Nanobody variants against an acylphosphatase

The target is an acylphosphatase from Candidatus Curtissbacteria, possibly one domain of the full protein.

Target sequence: MNARIHLKITGQVQGVFFRRSAKIEADKLGIVGWVKNSDDGSVEVMTQGEKKSMDKFIKWCNKGPPFAKIEKVDVHWEKELHDFEDFSIHD

Starting nanobody, the first template: QVQLQESGGGLVQAGGSLRLSCVASGRISSLTIMVWFRQAPGKERKFVAAILEEEYTYAESVKGRFTISRDNAKNTVHLQMNSLKPEDTAVYYCHSYDFLLNVEYWGKGTQVTVSS

Predicted starting complex, target first:
């Protein structure tokens, strides 16, 4: 069963390869959507795929790349699916 | 299984240079982030520099003085440290995270001591 989630990750999460790392993990899990740096210093992710893969991706986001410091991962589950072809890095 | 071994540490006067090396004794994929951390006595381990594929990032305190590089043919990552200051004194650790396998490895560290 496919689901869509919106994540907001706060902490020392920009400038630490978070977006590049998130794309690598998303591609490995076969999920689609996007990741971006937000003006408030957080990283936001919109991603869609199998719930099992969403759970794994959320787990990865709580750790992040090696020198990131994750303070909080806010997860919002969405009912409506969107048209995504890949997982992309946005500016 | 990967083992990381640092070398190149030692005692140097302020303003001097050292080149650290981290050699991996196993296969390192292109989807591996290589990181240098350092830990001064009684302090937390702090990020110094990282390399992922062709991208680099540095801690603000070392920008312009330290350069990270990778030699994939030799499974080696280097940290060229120039204009060394006493506050750079620490044990320097090599760290790797393999995104394909979701595993990480740490070296045993190499001591760098910068005297005034």
């Amino acid at each position: 069963m496919n689901a869509r989630i919106h994540l907001k990750i706060t902490g020392q999460v920009q400038g630490v390869f978070f977006r590049r790392s998130a794309k690598i993990e998303a591609d490995k899990l076969g999920i689609v959507g996007w990741v971006k740096n937000s003006d408030d210093g957080s990283v936001e992710v919109m991603t869609q795929g199998e719930k099992k893969s969403m759970d794994k991706f959320i787990k990865w986001c709580n750790k992040g790349p090696p020198f990131a410091k994750i303070e909080k991962v806010d997860v919002h589950w969405e009912k409506e699916l969107h048209d995504f072809e890949d997982f992309s890095i946005h500016d | 299984q990967v083992q990381l071994q640092e070398s190149g540490g030692g005692l140097v006067q302020a303003g001097g240079s050292l080149r650290l090396s981290c050699v991996a004794s196993g296969r390192i994929s292109s989807l591996t982030i290589m990181v240098w951390f350092r830990q001064a006595p009684g302090k937390e381990r702090k990020f110094v520099a990282a390399i992922l594929e062709e991208e680099y990032t540095y801690a603000e305190s070392v920008k312009g003085r330290f350069t990270i590089s990778r030699d994939n043919a030799k499974n080696t990552v280097h940290l060229q440290m120039n204009s060394l200051k006493p506050e750079d004194t620490a044990v320097y650790y090599c760290h790797s995270y393999d995104f394909l396998l979701n595993v990480e490895y740490w070296g045993k560290g190499t001591q760098v001591t910068v005297s005034s």

Structures and outcomes alike are computed, with a model judging predicted interfaces, and nothing here has been measured. Residues are counted sequentially along each chain, not by an antibody scheme.

1. What happens when L31T/Y97I/F99L trims three large side chains? In the template, Leu31 in CDR1 touches the target's Ile24. In CDR3, Tyr97 rests on the target's Pro66, while Phe99 covers Ser21 and Ile24 and its backbone hydrogen-bonds to Lys28. The variant is computed to be favorable and becomes the new template. Thr31 and Ile97 keep their partners, and Leu99 adds Pro66 to Ser21 and Ile24 but gives up the backbone bond. Neighboring Leu100 now reaches Ile24. Perhaps compact nonpolar side chains suit this greasy patch, though the three mutations cannot be separated.

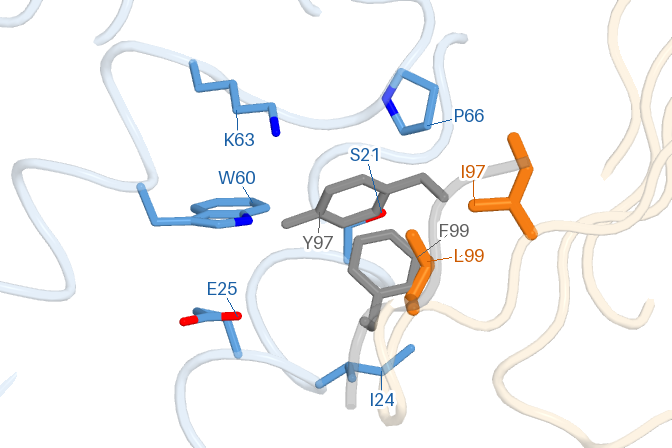
Close-up of F99L and Y97I, with old side chains gray, new ones orange and target residues Ser21, Ile24, Glu25, Trp60, Lys63 and Pro66 blue. Here and below, any dashes link polar atoms that lie close in one sampled model; only those that persist from model to model count as bonds in the text.

2. Can the binder afford to lose bulk at two positions, with I33V/E55A? Ile33 in CDR1 lies against the target's Phe17, Pro66 and Phe67, and Glu55 in CDR2 lies against Phe17. The variant is predicted to bind more weakly, so the template stays as it was. Val33 holds on to Phe17 only, and Ala55 still meets Phe17. Binder Glu54 picks up a salt bridge with the target's Arg20, evidently not enough to compensate. Valine is smaller than isoleucine, which probably explains the thinner contact at 33, but the share owed to E55A is unknown.

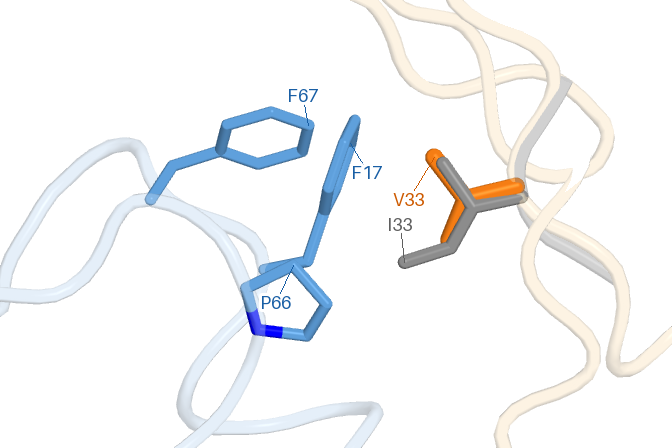
Close-up of I33V beside target residues Phe17, Pro66 and Phe67.

3. Would more greasy surface at the edge of the site be welcome? T31I/L100F enlarges two residues, Thr31 in CDR1 and Leu100 in CDR3, that both touch the target's Ile24. This pair is expected to hurt, and neither mutation is kept. Ile31 stays on Ile24, but Phe100 leaves it for Lys28, resting on that residue and hydrogen-bonding to it through its own backbone. Leu99 also loses Pro66. The likely cost is the nonpolar contact given up at Ile24 and Pro66, whichever mutation is to blame.

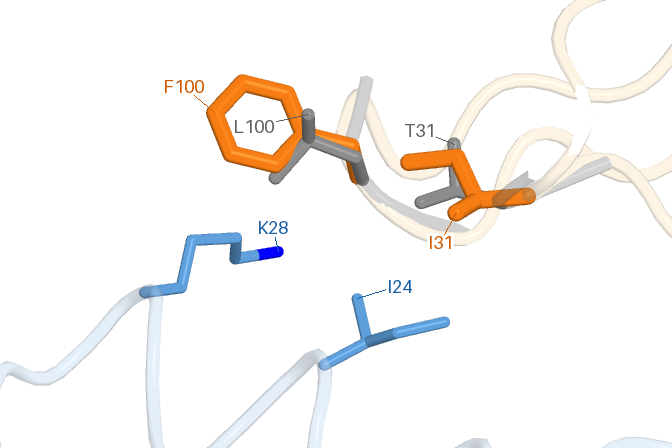
Close-up of L100F and T31I beside target residues Ile24 and Lys28.

4. Does the length of an acidic side chain matter here? E53D/E54D/Y56T shortens two glutamates in CDR2 and replaces a tyrosine. Glu53 forms a salt bridge with the target's Arg20, Glu54 has no lasting partner, and Tyr56 only grazes Phe17. The variant is predicted to bind about as tightly as the template, which is retained. Asp53 and Asp54 both pair with Arg20, and Thr56 grazes Phe17 much as tyrosine did. Leu100 shifts from Ile24 to Lys28. Aspartate carries the same negative charge as glutamate, which probably explains why Arg20 accepts either.

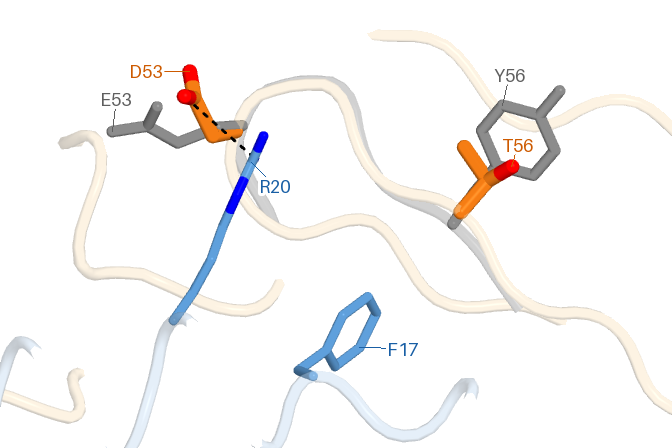
Close-up of E53D and Y56T beside target residues Phe17 and Arg20.

5. How does the interface take a mixed set, Y56T/T57L/I97R/E104Q? Tyr56 and Thr57 in CDR2 both meet the target's Phe17, the tyrosine only lightly. In CDR3, Ile97 sits on Pro66 and Glu104 touches nothing steadily. The complex is predicted to be neither stabilized nor destabilized to any real degree, and the template does not change. Leu57 reaches Phe67 as well as Phe17, Arg97 still covers Pro66, and positions 56 and 104 behave as before. Glu53, however, loses its salt bridge with Arg20. Perhaps the added nonpolar contact and the lost charge pair offset each other.

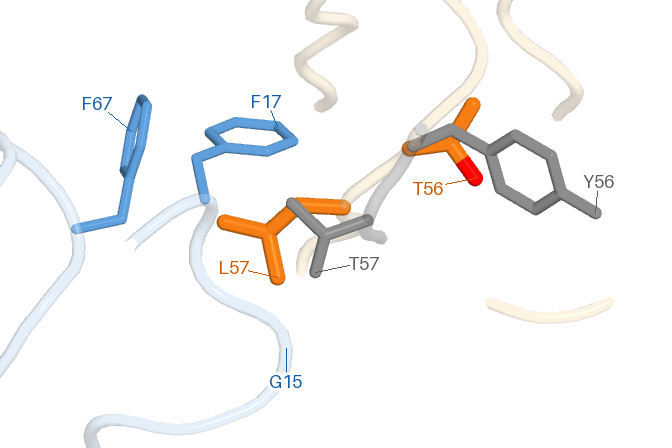
Close-up of T57L and Y56T beside target residues Gly15, Phe17 and Phe67.

6. What if one position gains an aromatic ring and another a positive charge? T31F/L99K alters Thr31, which touches the target's Ile24, and Leu99, which covers Ser21, Ile24 and Pro66. The variant is predicted to destabilize the complex severely, and the template stands. Neither new side chain can be placed reliably, so there are no new contacts to read. A plausible reason is that lysine brings charge to a spot where leucine had met mostly nonpolar surface, with the target's own Lys28 nearby. The part played by Phe31 remains open.

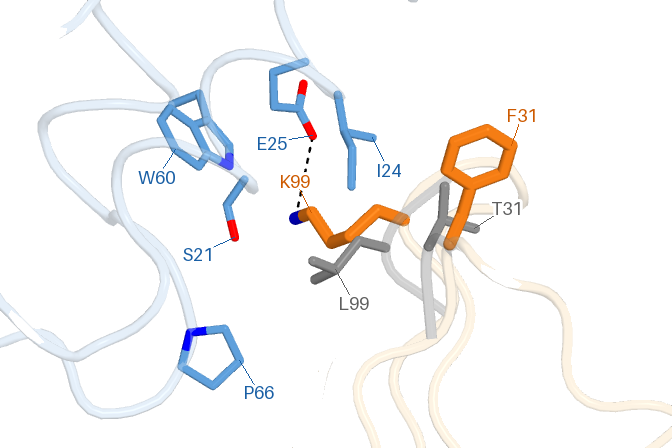
Close-up of L99K and T31F beside target residues Ser21, Ile24, Glu25, Trp60 and Pro66.

7. Could an acidic residue at position 52 exploit the target's Arg20? L52D/T57I tests one there. Leu52 in CDR2 lies against both Phe17 and Arg20, and Thr57 lies against Phe17. The answer is a large loss: the variant is computed to be highly unfavorable, and the template is unchanged. Asp52 keeps Phe17 but forms no salt bridge and loses Arg20 altogether. Ile57 stays on Phe17, while Ile33 drops Pro66. A small charged side chain is probably a poor substitute for leucine against a phenylalanine, though T57I may contribute.

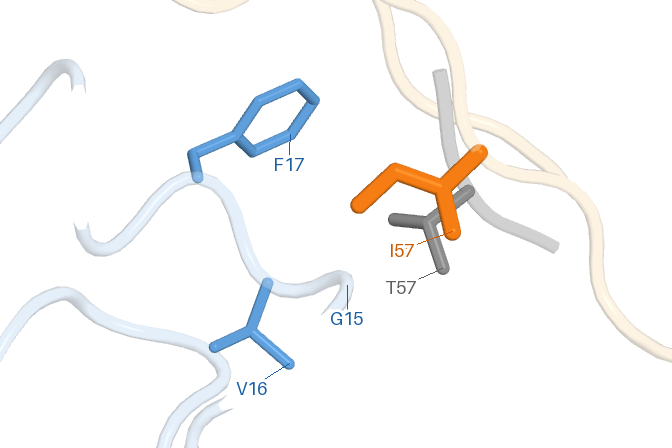
Close-up of T57I beside target residues Gly15, Val16 and Phe17.

8. Is there room for large side chains in the middle of CDR2? A50W/I51Y/Y56M puts the question to Ala50, which sits against the target's Phe17 and Phe67, and to Ile51 and Tyr56, which each make only slight contact with Phe17. This variant is predicted to bind far more weakly, and none of it is carried forward. The model finds no dependable position for any of the three replacements. Tryptophan is much larger than alanine, so crowding at position 50 is a reasonable suspicion, but no variant here tests it alone.

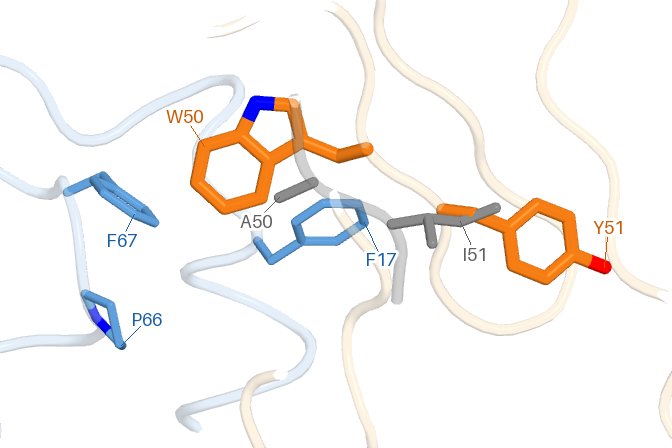
Close-up of A50W and I51Y beside target residues Phe17, Pro66 and Phe67.

9. Does aspartate at 52 fare better in different company? L52D/E55Y/L100I removes Leu52 from Phe17 and Arg20, Glu55 from Phe17, and Leu100 from Ile24. It is expected to hurt badly, and the template holds. No new side chain settles into a trustworthy arrangement. Aspartate again takes the place of a nonpolar residue facing Phe17, and E55Y also removes a negative charge close to Arg20. Either could matter, and the result does not say which.

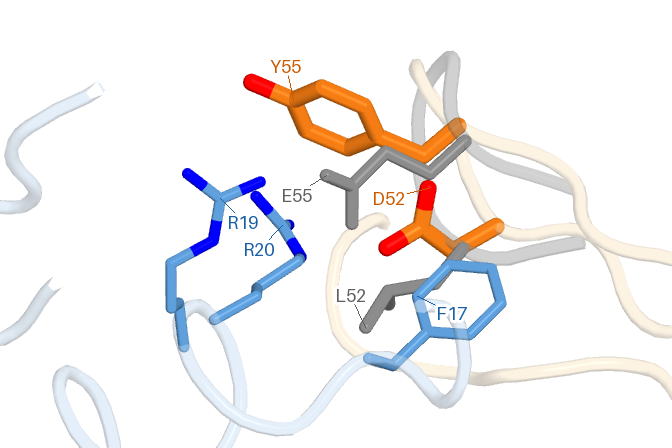
Close-up of L52D and E55Y beside target residues Phe17, Arg19 and Arg20.

10. What does a light trim do? I51V/L99V shortens two nonpolar residues: Ile51, which makes slight contact with the target's Phe17, and Leu99, which covers Ser21, Ile24 and Pro66. The variant is predicted to bind about equally tightly, leaving the template in place. Val51 touches Phe17 as lightly as before. Val99 lets go of Ser21 but keeps Ile24 and Pro66, and Leu100 gains contact with Lys28. Valine is still nonpolar, which probably keeps the change small.

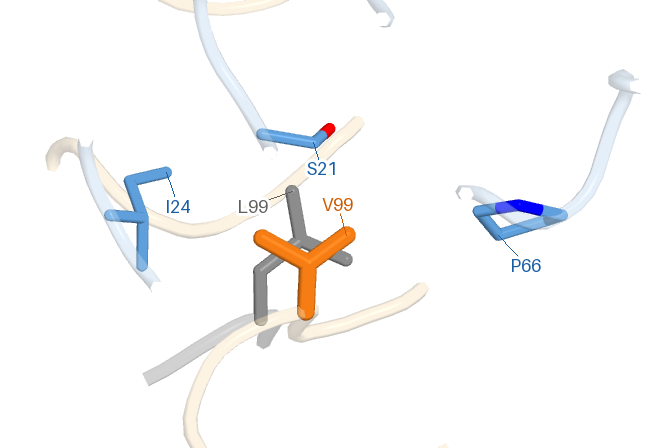
Close-up of L99V beside target residues Ser21, Ile24 and Pro66.

11. Phe100 has appeared once already, beside Ile31; how does it do with other partners? S30D/E54D/Y56T/L100F starts from Ser30 and Glu54, which have no steady contact, Tyr56, which skims Phe17, and Leu100, which touches Ile24. This variant is predicted to bind more tightly, and all four mutations enter the template. Phe100 now holds both Ile24 and Lys28, with its backbone hydrogen-bonded to Lys28. Asp54 and Glu55 form salt bridges with Arg20, and the backbone of Leu52 hydrogen-bonds to it. Asp30 touches nothing steadily, and Thr56 still skims Phe17. Added acid-base pairing around Arg20 likely helps, but the credit is shared.

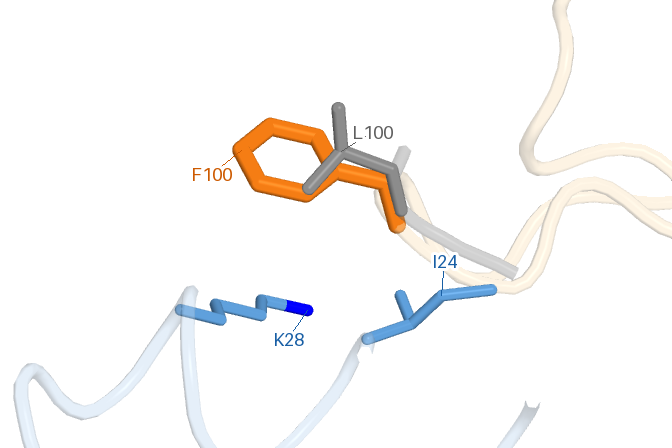
Close-up of L100F beside target residues Ile24 and Lys28.

12. What follows from I33Y/D54F/T57D, which changes the character of three contact residues? Ile33 lies on the target's Phe17 and Pro66. Asp54 is paired with Arg20. Thr57 touches Phe17, and its side chain hydrogen-bonds to the backbone of Gly15. The complex is predicted to be strongly destabilized, and the template is kept. None of the replacements can be positioned with confidence. D54F removes a negative charge that had faced Arg20, a likely part of the loss, although the other two mutations could weigh as much.

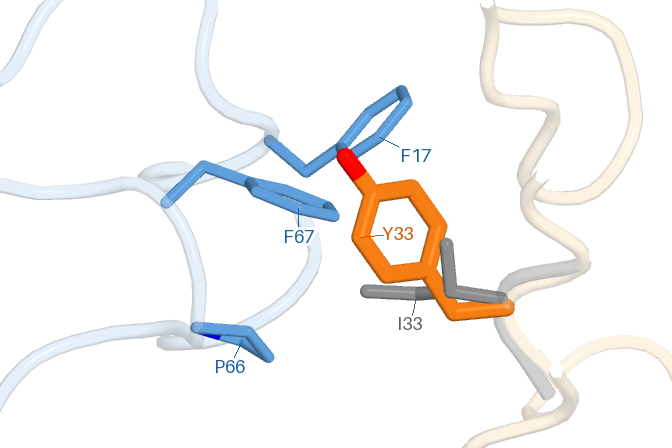
Close-up of I33Y, with the variant laid onto the earlier design's pose, beside target residues Phe17, Pro66 and Phe67.

13. Is Thr57's hydrogen bond worth more than a longer greasy side chain? I33L/T57M gives it up. Ile33 rests on Phe17 and Pro66; Thr57 rests on Phe17 and bonds to the backbone of Gly15. The trade is computed to be favorable, and both mutations join the template. Leu33 keeps the same two partners. Met57 spreads over Val16, Phe17 and Phe67, Glu53 adds contact with Arg20, and Leu99 lets go of Ser21. Methionine's longer nonpolar chain probably suits these neighbors, but I33L may also contribute.

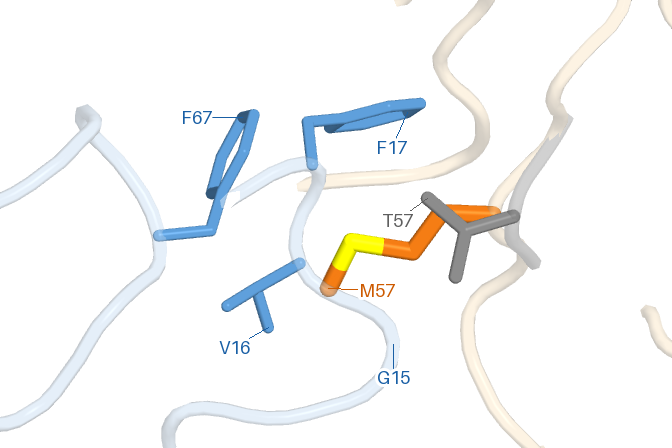
Close-up of T57M beside target residues Gly15, Val16, Phe17 and Phe67.

14. If filling space helps, does more filling help further? V35W/A50M/F100W enlarges Val35, which sits on the target's Phe67; Ala50, on Phe17; and Phe100, which covers Ile24 and Lys28 and bonds to Lys28 through its backbone. The variant is predicted to bind much more weakly, and the template survives intact. Yet each new residue touches more than before: Trp35 adds Pro66, Met50 adds Val16 and Phe67, and Trp100 adds Asp27 while keeping the backbone bond. Phe37 and Met57 lose Phe67, and Glu53 loses its contact with Arg20. These contacts do not really explain so large a drop; strain from the added bulk is only a guess.

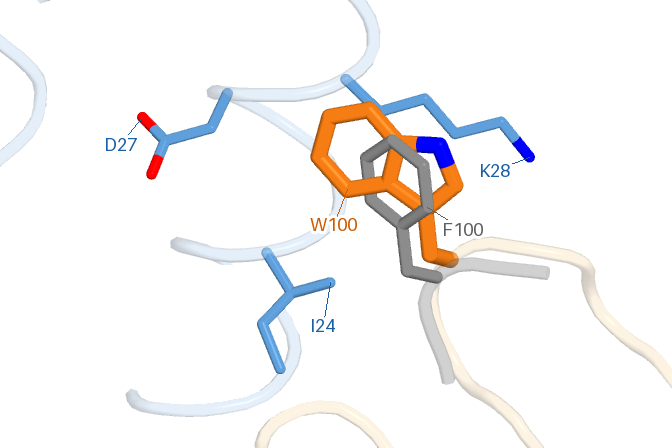
Close-up of F100W beside target residues Ile24, Asp27 and Lys28.

15. What does L33I/A50D do, pairing a return to isoleucine with a new charge? Leu33 covers the target's Phe17 and Pro66, and Ala50 touches Phe17. The variant is expected to hurt greatly, and the template remains. Neither side chain has a reliable placement. Since earlier templates carried Ile33, the likelier culprit is aspartate's charge facing a nonpolar phenylalanine, an inference that no single mutation here confirms.

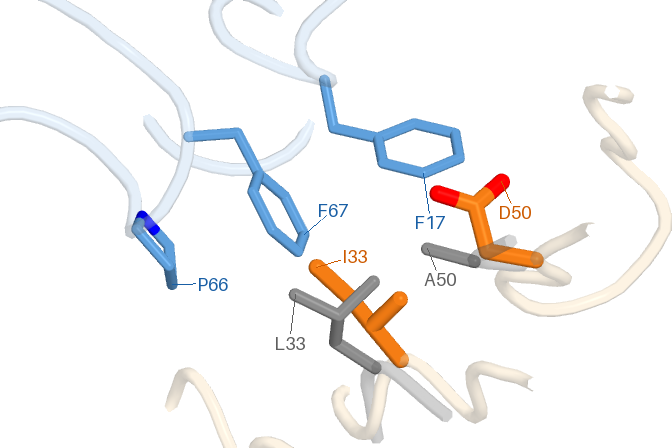
Close-up of L33I and A50D beside target residues Phe17, Pro66 and Phe67.

16. Would a positive charge at 50 do any better? T31V/V35T/A50K changes Thr31, which touches the target's Ile24, Val35, which touches Phe67, and Ala50, which touches Phe17. It too is computed to be highly unfavorable, and the template is left alone. The new side chains have no dependable positions. Lysine is long and charged where alanine is small and neutral, which probably counts against it, while the effects of Val31 and Thr35 stay hidden.

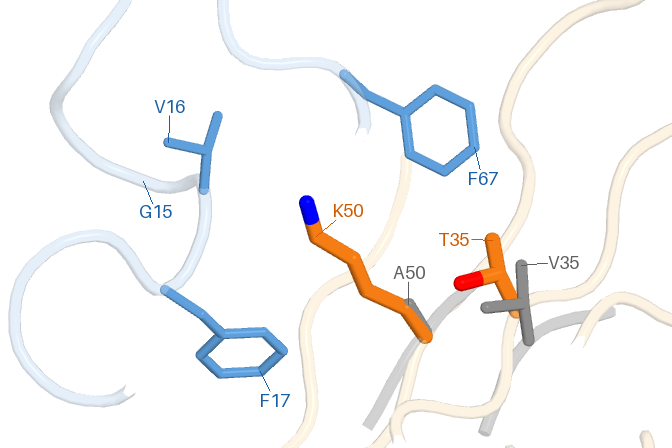
Close-up of A50K and V35T beside target residues Gly15, Val16, Phe17 and Phe67.

The best design overall is therefore the template set by I33L/T57M, which also carries the mutations kept from L31T/Y97I/F99L and S30D/E54D/Y56T/L100F. It is predicted to bind far more tightly than the starting nanobody.

Best design: QVQLQESGGGLVQAGGSLRLSCVASGRISDTTLMVWFRQAPGKERKFVAAILEDETMYAESVKGRFTISRDNAKNTVHLQMNSLKPEDTAVYYCHSIDLFLNVEYWGKGTQVTVSS

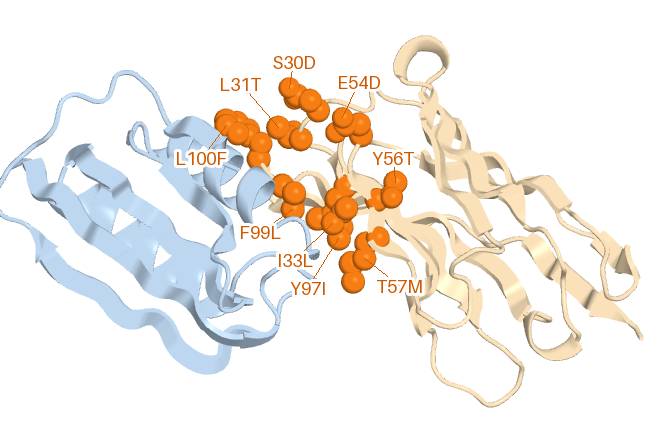
The whole final complex, with the target pale blue, the binder pale orange and the side chains that differ from the start shown as orange spheres.

What does this target want from a binder? The predictions favor a nonpolar surface against Phe17, Pro66, Phe67 and Ile24, edged with negative charge for Arg20. Leu33, Val35, Ala50, Leu52 and Met57 carry much of the first part, helped by framework Phe37 and Phe47. Position 50 gives the most consistent warning: tryptophan, methionine, aspartate and lysine all come with large predicted losses, so a small neutral alanine is the safest choice, even though each arrived with other mutations. Leucine is favored at 52, where aspartate twice accompanies a steep loss. At 57, methionine looks best and leucine tolerable, while isoleucine and aspartate appear only in poor company.

Around Arg20, the predictions favor acidic residues at 53, 54 and 55. Aspartate serves at 53 and 54, and variants that remove the charge at 54 or 55 all fare worse, though never through that change alone. In CDR3, Ile97 and Leu99 supply compact nonpolar contact. Valine is tolerated at 99, but lysine there belongs to a badly losing variant. Phe100 bridges Ile24 and Lys28 in the best design, yet its value seems to depend on its partners, since it also appears in a weaker variant. Thr31 is best left alone: isoleucine, phenylalanine and valine all occur in losing combinations. Above all, the predictions advise against putting charge or extra bulk where a small or nonpolar side chain already fits, and against counting contacts as proof of a better interface.